The target is YbhF, a putative ABC transporter ATP-binding protein from Myxococcota. The site on it combines a largely hydrophobic patch, an exposed stretch of strand backbone and a helix bearing arginines.

Target sequence: MSPPLRALELSKRYADNVVLDGVSLELQAGEAVALVGPNGAGKSTLIGCICGTVIPDAGAVEIGGHDLRSEPLQARRSLRYLAQEIDLPAGLSGRELLEFHADVFEDRGADSLARLEALAGLGPAIELLATTYSVGMRRRLAFAAIAAGDAALYVLDEPFAGVDGESRERLLGWLVERRAAGAAILLAAHDQDRWALDALDAQPFRVS

Starting binder, a helical miniprotein of 73 residues: RKEEIKEVLEKYLKDSKREKLSKYLLKKLDKVLKKYEDSKEIDKIYEAIEKGDKDLAIERIILMILPFFYIKN

Predicted structure:
């Protein structure tokens, strides 16, 4: 039984700045881990290595038992990533973006789109161009997009930032359900989101 | 070879009526192709194209792009 995440001895340097120095992290099914540490300590770099936006100088990443570099299709299908800053394509509505993600992750039940739209909780705004959304609306949309299909690992970089209280409860409830269903959750969250970390029973992992 | 991957993506977007995504996804694809130059990940995309397995090629392309989808350039 392969763990959803095995990050092994990850190292990353930018010029003379060592950002990760042999970092190892493993998440089992149903585990939640919160990355802690000061800003600039390498939390986003570690997330980038796990999600494939940063190539580490050394070490390896396995997602759902699949090496990210040698078995990228299988690894990436098991991964959902929510970035800290959300950059949305021009010219598409929120609905069109959810339709695209549902197609990509083969979430094709009769109720698939309605379920994702309900998770986003954008009401009529789902039909507006997504580039007109506030920071909180963009995050809710992006969150709903990564909820498409099934995944072994959810990697969330400040998922509640700029999100109103009702929406935070809805999104947290969804994450609690994913964890209870056996998904692993790795997140970077601000101290003000401790309520969410407590609800997820997230264990701290210090990036130093 | 990079032009083959871009043509496959563009045709997919046109056929699925998602041409509005073309500029955005091609920009993300350029980042992927530069970062993963000469990698086995990119070789697998070419292998799918050479076999004529367009569905697999697109799946590999899209899944390589997705981590960059929401990241500011």
């Amino acid at each position: 039984m392969s763990p959803p995440l095995r990050a092994l001895e990850l190292s990353k340097r930018y010029a003379d700045n060592v950002v990760l120095d042999g970092v190892s992290l493993e998440l089992q099914a149903g585990e939640a881990v919160a990355l802690v540490g000061p800003n600039g300590a390498g939390k986003s770099t570690l997330i980038g290595c796990i999600c494939g936006t940063v190539i580490p100088d050394a070490g390896a990443v396995e997602i759902g038992g699949h090496d990210l570099r040698s078995e990228p299709l299988q690894a990436r299908r098991s991964l959902r990533y929510l970035a800290q800053e959300i950059d949305l394509p021009a010219g598409l509505s929120g609905r069109e973006l959810l339709e695209f993600h549902a197609d990509v992750f083969e979430d094709r039940g009769a109720d698939s789109l309605a379920r994702l739209e309900a998770l986003a909780g954008l009401g009529p705004a789902i039909e507006l161009l997504a580039t007109t959304y506030s920071v909180g609306m963009r995050r809710r949309l992006a969150f709903a997009a990564i909820a498409a299909g099934d995944a072994a690992l959810y990697v969330l970089d400040e998922p509640f930032a700029g999100v109103d209280g009702e929406s935070r409860e809805r999104l947290l409830g969804w994450l609690v359900e994913r964890r209870a269903a056996g998904a692993a959750i790795l997140l970077a969250a601000h101290d003000q989101d401790r309520w969410a970390l407590d609800a997820l029973d997230a264990q701290p992992f210090r990036v130093s | 070879r990079k032009e083959e991957i871009k043509e496959v993506l563009e045709k997919y977007l046109k056929d699925s009526k998602r041409e509005k995504l073309s500029k955005y996804l091609l920009k993300k694809l350029d980042k992927v192709l530069k970062k993963y130059e000469d990698s086995k990940e990119i070789d697998k995309i070419y292998e799918a194209i050479e076999k004529g397995d367009k569905d697999l090629a697109i799946e590999r392309i899209i899944l390589m792009i997705l981590p960059f989808f929401y990241i500011k350039n």

All structures and outcomes here are computed, and none rests on a measured affinity.

At the start, the binder's fourth helix runs from target Leu73, Arg76 and Arg77 to the patch around target Phe100, His101 and Phe105. The loop after it meets the target strand at Asp87, which the binder's second helix also reaches.

## Design 1: E59Y

Compared with the starting binder, does the E59Y version have better predicted binding?

Result: No, predicted binding declines sharply. Binder Glu59, in the fourth helix, lies against target Leu73 and Arg77 and forms a salt bridge with that arginine. Tyrosine keeps only the Leu73 contact. A neutral ring cannot replace the charge pairing, which probably accounts for much of the loss. The starting binder remains the best design so far.

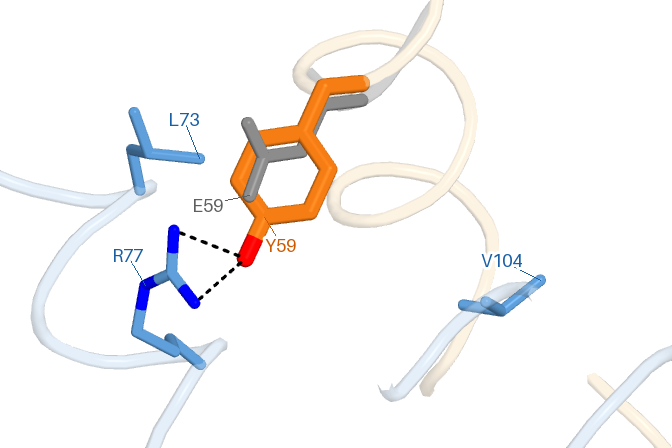
E59Y beside target Leu73, Arg77 and Val104, with the old side chain in gray, the new one in orange and target residues in blue. Each close-up shows one of several predicted models, with close polar atoms joined by dashes; the text counts only contacts that most of the models share.

## Design 2: L66M

Is the L66M variant expected to keep, gain or lose binding?

Result: It is likely to gain binding. Binder Leu66, in the fourth helix, touches target Phe105, whereas methionine also reaches Phe100, His101 and Val104. Its longer, unbranched side chain seems to follow this hydrophobic surface more closely. Elsewhere, binder Glu41 moves its salt bridge from target Arg69 to Arg76. L66M is carried forward.

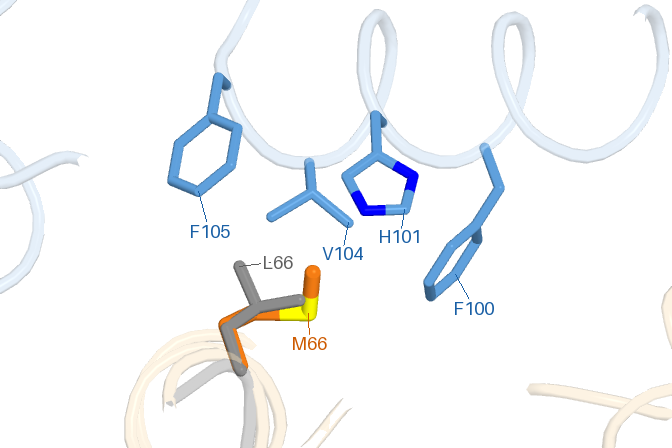
L66M with target Phe100, His101, Val104 and Phe105.

## Design 3: Y70F and I71R

Do Y70F and I71R together strengthen the binder's modelled hold on the target?

Result: Yes, they strengthen predicted binding. In the binder's end loop, Phe70 gives up tyrosine's hydrogen bond to target His101. It keeps the backbone hydrogen bond with target Asp87 and the contacts with Ile86, Leu88, His101 and Ala142, and adds Ala145 and Ile146. Such a nonpolar pocket may suit a ring without a hydroxyl.

Binder Arg71 retains isoleucine's contact with target Tyr81, reaches Ala83 and hydrogen-bonds to Thr53. Because the edits arrive together, neither can take the credit alone. Both join L66M in the best design so far.

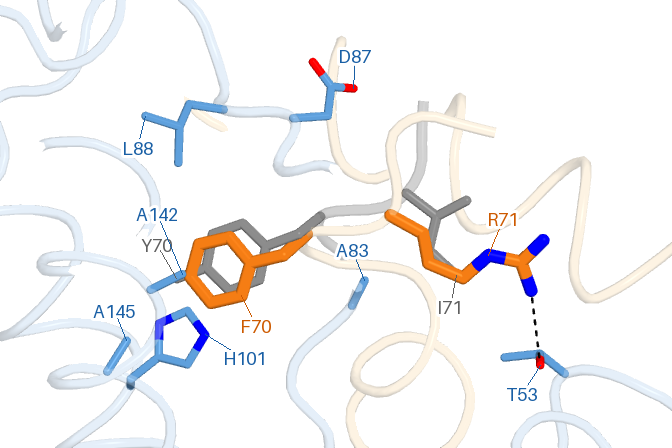
Y70F and I71R among target Thr53, Ala83, Asp87, Leu88, His101, Ala142 and Ala145.

## Design 4: Y24F

True or false: Y24F strengthens predicted binding?

Result: False; predicted binding is essentially unchanged. Binder Tyr24, in the second helix, hydrogen-bonds to the backbone of target Asp87. Phenylalanine loses that bond but still rests on target Asp87, Leu88 and Pro89, so the hydroxyl appears dispensable. The edit is not kept.

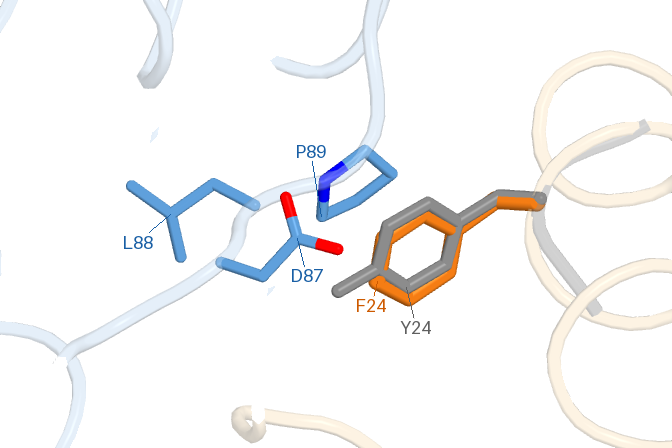
Y24F next to target Asp87, Leu88 and Pro89.

## Design 5: K27R

Can K27R be regarded as beneficial for engaging the target?

Result: No, it is predicted to be inconsequential. Binder Lys27, in the second helix, has no lasting target contact, while arginine forms a salt bridge with target Asp87. Binder Lys28 already pairs with that aspartate, which may leave little for another positive charge to add. Lys27 stays.

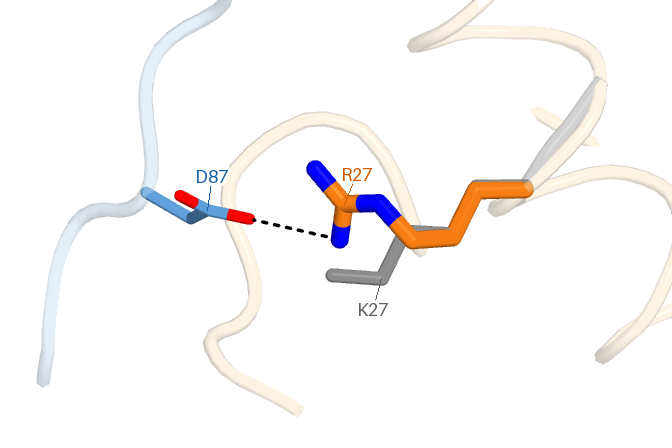
K27R and target Asp87.

## Design 6: Y36L

How does Y36L rate as a change to predicted binding?

Result: Neutral, most likely. Binder Tyr36, in the second helix, touches target Ile55 and hydrogen-bonds to the backbone of Gly52. Leucine preserves only the Ile55 contact, and neighbouring binder Lys35 lets go of target Thr53 and Ile55. These lost contacts seem to matter little. The edit is set aside.

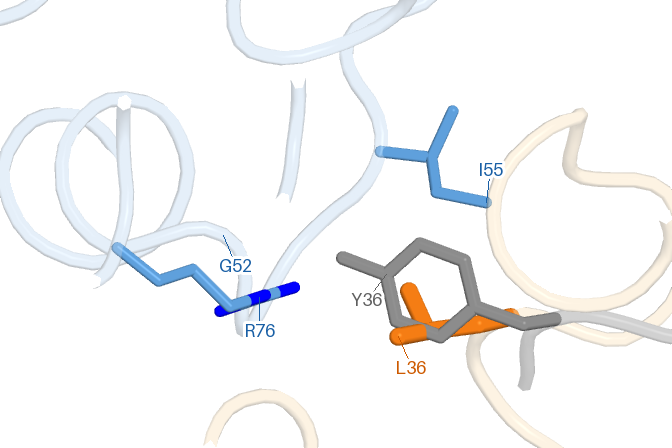
Y36L near target Gly52, Ile55 and Arg76.

## Design 7: I62L and L63M

Against the best design so far, does the version with I62L and L63M improve predicted binding?

Result: No, the two are predicted to be on a par. In the fourth helix, binder Ile62 sits against target Val104, while leucine only grazes Val104 and Phe100. Binder Met63 keeps leucine's contacts with target Leu73, Arg76 and Arg77 and adds Phe105. Both swaps preserve hydrophobic character, which may be why they are tolerated. Neither is carried forward.

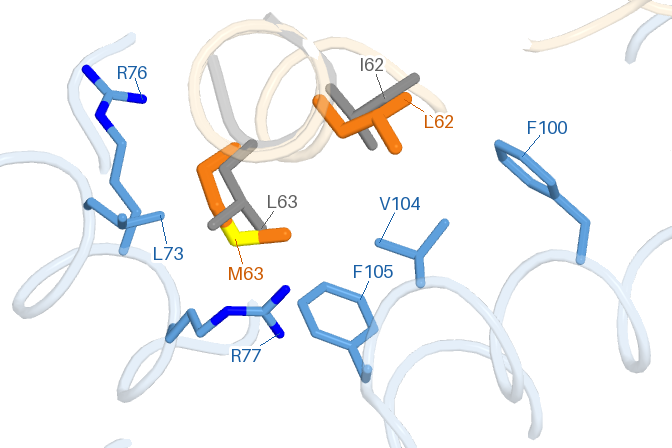
I62L and L63M with target Leu73, Arg76, Arg77, Phe100, Val104 and Phe105.

## Design 8: R18S and P67Q

Should a variant with R18S and P67Q be expected to keep, gain or lose binding?

Result: It is likely to lose some binding. Binder Arg18, in the second helix, leans on target Phe100 and forms a salt bridge with Asp103. The short serine does neither, although binder Lys17 takes up both contacts.

In the fourth helix, binder Pro67 only brushes target Cys51, Thr53, Arg76 and Tyr81, whereas glutamine extends to Leu79. Removing the arginine or crowding the proline's space could each do harm, and this design cannot separate them. Both edits are dropped.

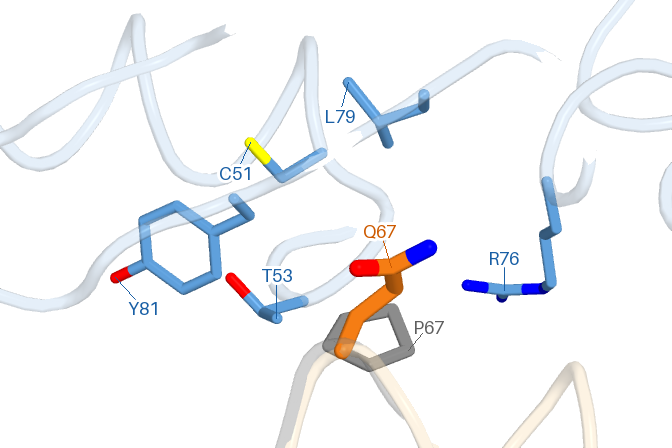
P67Q among target Cys51, Thr53, Arg76, Leu79 and Tyr81.

## Design 9: K44M

Does K44M tighten the binder's modelled grip?

Result: No, predicted binding stays roughly where it was. Binder Lys44, in the third helix, hydrogen-bonds to the backbone of target Ser70. Methionine instead lies against target Ser70 and Pro72, apparently an even trade of a polar contact for a nonpolar one. Lys44 is retained.

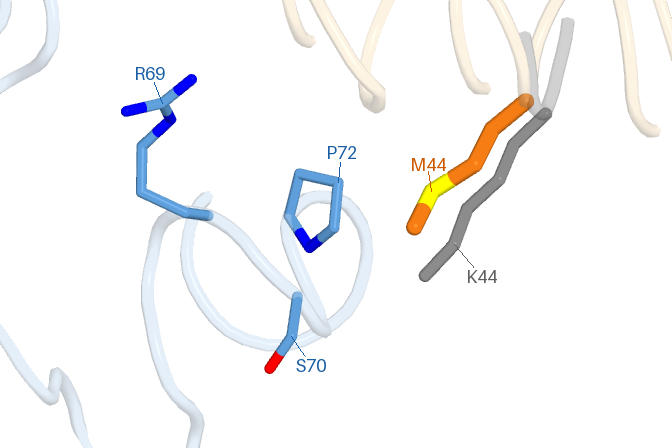
K44M beside target Arg69, Ser70 and Pro72.

## Design 10: L63M

True or false: L63M on its own strengthens predicted binding?

Result: False; computed binding is much the same. As in design 7, binder Met63 adds target Phe105 to leucine's contacts with Leu73, Arg76 and Arg77. The added reach that accompanies a gain at binder position 66 brings none here, so an extra contact need not mean a better design. Leu63 stays.

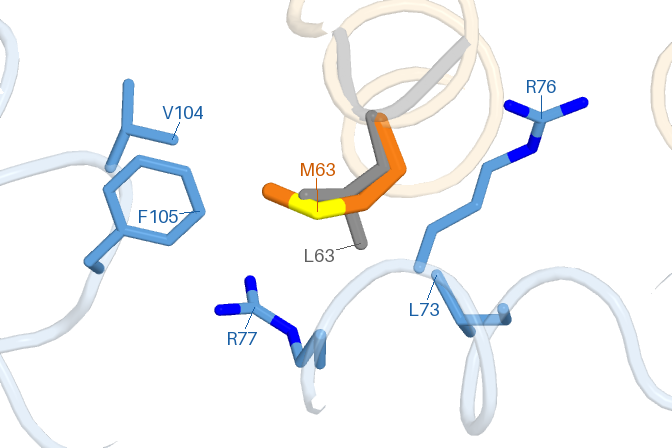
L63M with target Leu73, Arg76, Arg77, Val104 and Phe105.

## Design 11: P67Y

Can P67Y be counted as a benefit to target engagement?

Result: No, it is predicted to be highly detrimental. Where the compact binder Pro67 makes only glancing contacts, tyrosine presses against target Arg76 and Leu79. Binder Tyr24, Lys35 and Lys44 each lose a contact, suggesting that making room for the ring disturbs the wider interface. This fits with glutamine contributing to the decline in design 8, without proving it. Pro67 is retained.

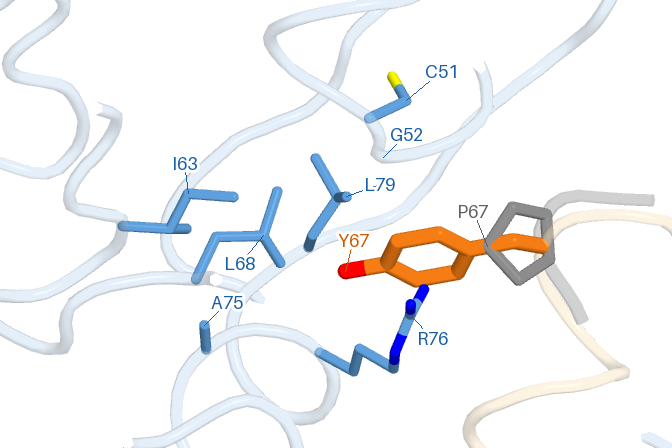
P67Y near target Cys51, Gly52, Ala75, Arg76 and Leu79.

## Design 12: K40E

How would you rate the effect of K40E on predicted binding?

Result: Most likely neutral. At binder position 40, in the third helix, neither lysine nor glutamate makes a persistent contact with the target. That probably explains why even a charge reversal goes unnoticed. The edit is not kept.

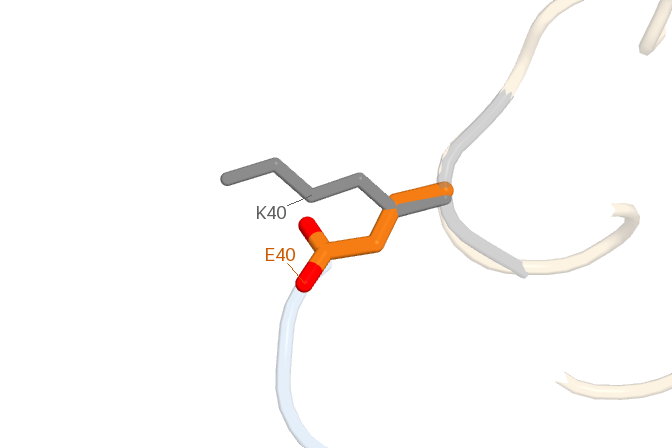
K40E, with no target residue near enough to be drawn.

## Design 13: R71L

Does the R71L version improve on the predicted binding of the best design so far?

Result: No, modelled binding is comparable. Leucine at binder position 71 still touches target Thr53 and Tyr81, but lacks arginine's hydrogen bond to Thr53 and its contact with Ala83. The charge and hydrogen bond therefore appear unnecessary. This hints that Y70F matters more in design 3, although leucine is not the original isoleucine and the test is indirect. Arg71 stays.

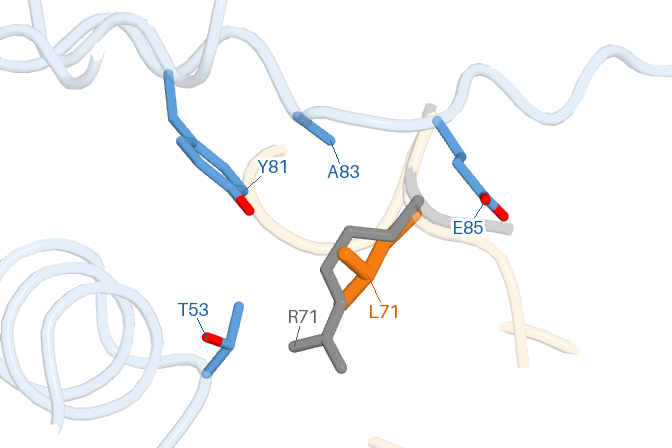
R71L beside target Thr53, Tyr81, Ala83 and Glu85.

## Design 14: R18H

Would you expect the R18H variant to keep, gain or lose binding?

Result: It is predicted to keep it. Binder His18 stays against target Phe100, adds Glu99, and replaces arginine's salt bridge to Asp103 with a hydrogen bond. A side chain that covers the ring and offers the aspartate a polar partner seems sufficient. The best design so far keeps Arg18.

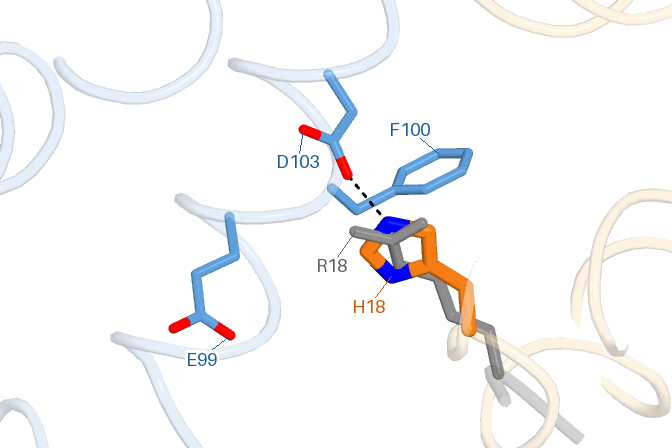
R18H with target Glu99, Phe100 and Asp103.

## Design 15: R60Y

Does R60Y give the binder a stronger predicted hold?

Result: No, computed binding remains about level. Binder Arg60, in the fourth helix, skims target Pro72 and Leu73, and tyrosine settles more fully against both. Meanwhile binder Glu41 loses its contact with target Pro72 and its salt bridge with Arg76, so gains and losses may cancel. The edit is set aside.

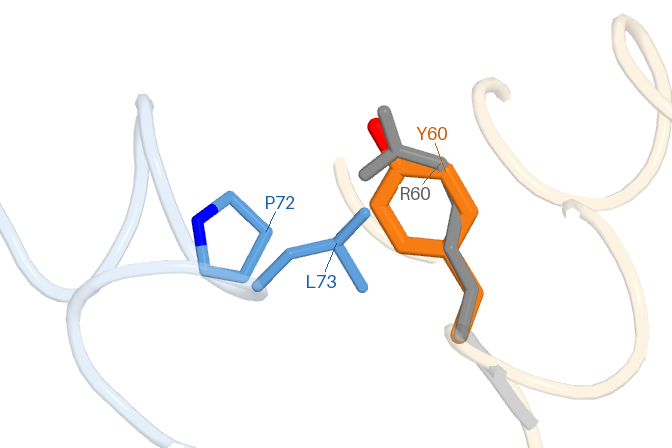
R60Y next to target Pro72 and Leu73.

## Design 16: M66F and K72D

True or false: M66F together with K72D strengthens predicted binding?

Result: False; predicted binding gets far weaker. Binder Phe66 touches the same target residues as methionine, though a rigid ring may fit them differently. In the end loop, binder Lys72 lies along target Glu85 and Asp87 and shares a backbone hydrogen bond with Glu85. Aspartate loses these contacts and puts a negative charge near target Asp87.

Repulsion is a plausible cause, even though the lysine itself sits near a like charge, target Arg138. Neither edit is tested alone, so the blame remains uncertain, and both are dropped.

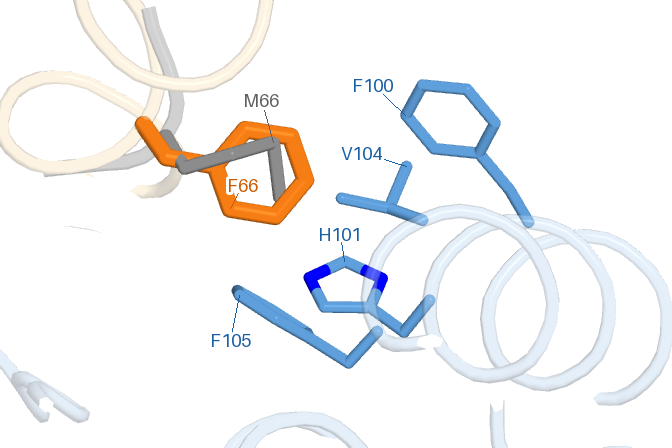
M66F among target Phe100, His101, Val104 and Phe105.

## Design 17: K35A

Is K35A beneficial for engaging the target?

Result: No, it is expected to make little difference. Binder Lys35, in the second helix, rests on target Thr53 and Ile55 and hydrogen-bonds to the Thr53 backbone. Alanine hardly reaches either residue. As in design 6, these contacts look expendable, though new ones from binder Lys27 and Tyr36 may compensate. The edit is not carried forward.

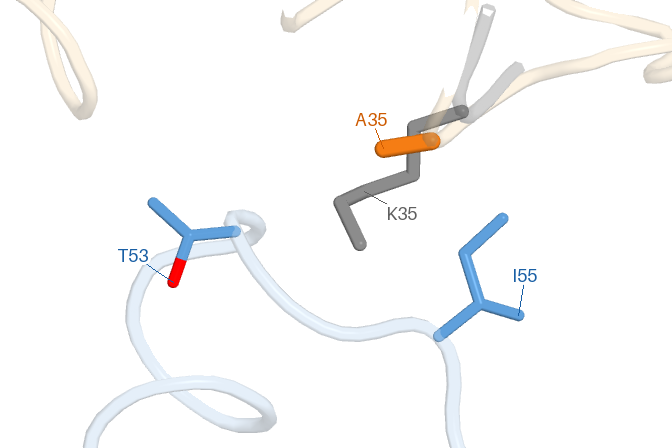
K35A beside target Thr53 and Ile55.

## Design 18: R18Y and L63I

How do R18Y and L63I rate as a joint change to predicted binding?

Result: Harmful, most likely. Binder Tyr18 stays on target Phe100 and trades the Asp103 salt bridge for a hydrogen bond, much as the tolerated histidine does. Binder Ile63 touches target Leu73, Arg76 and Arg77, just as leucine does.

The contacts do not readily explain the decline. Tyrosine's bulk or isoleucine's branching near the backbone might unsettle neighbours, since binder Lys20 loses target Leu92 and binder Glu59 loses target Leu73. Neither edit is kept.

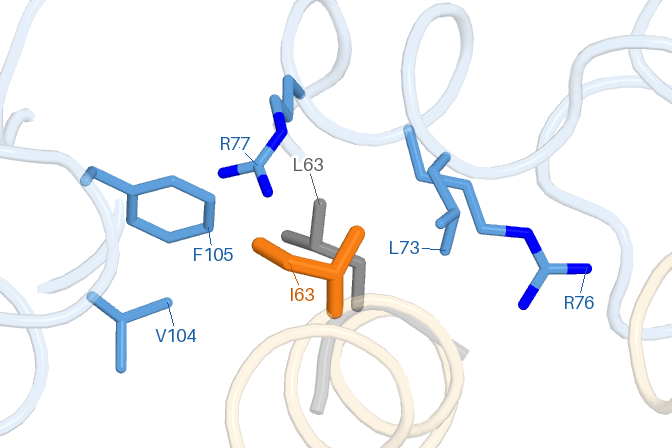
L63I with target Leu73, Arg76, Arg77, Val104 and Phe105.

## What the target wants

The best design overall is design 3, which carries L66M, Y70F and I71R and is predicted to bind better than the starting binder.

Final sequence: RKEEIKEVLEKYLKDSKREKLSKYLLKKLDKVLKKYEDSKEIDKIYEAIEKGDKDLAIERIILMIMPFFFRKN

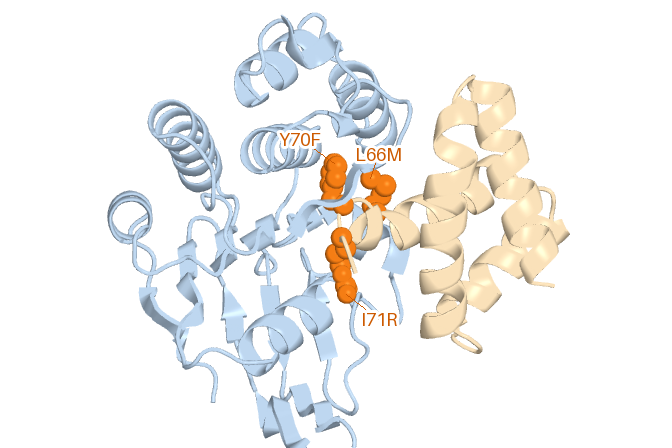
The whole final complex, with the target in pale blue, the binder in pale orange and the side chains that differ from the start as orange spheres.

The predictions favor an interface built on the binder's fourth helix and end loop. The clearest gain comes from a flexible methionine at binder position 66, spread over target Phe100, His101, Val104 and Phe105. Binder Phe69, never edited, shares that patch. Phenylalanine at binder position 70, favored in combination with I71R, occupies the pocket lined by target Leu88, Ala142, Ala145 and Ile146, while binder position 71 accepts arginine or leucine.

Around this core, the predictions favor keeping binder Glu59 opposite target Arg77 and the compact proline at binder position 67. Less directly, they support binder Lys72 beside target Glu85 and Asp87. Binder position 18 takes arginine or histidine, and position 63 leucine or methionine. The single edits at binder positions 24, 27, 35, 36, 40, 44 and 60 change little, even when they add a salt bridge or remove a hydrogen bond.

The predictions weigh most clearly against tyrosine at binder position 59 or 67. They also strongly disfavor M66F with K72D and, less severely, R18S with P67Q and R18Y with L63I, with the responsible edit in each pair unresolved.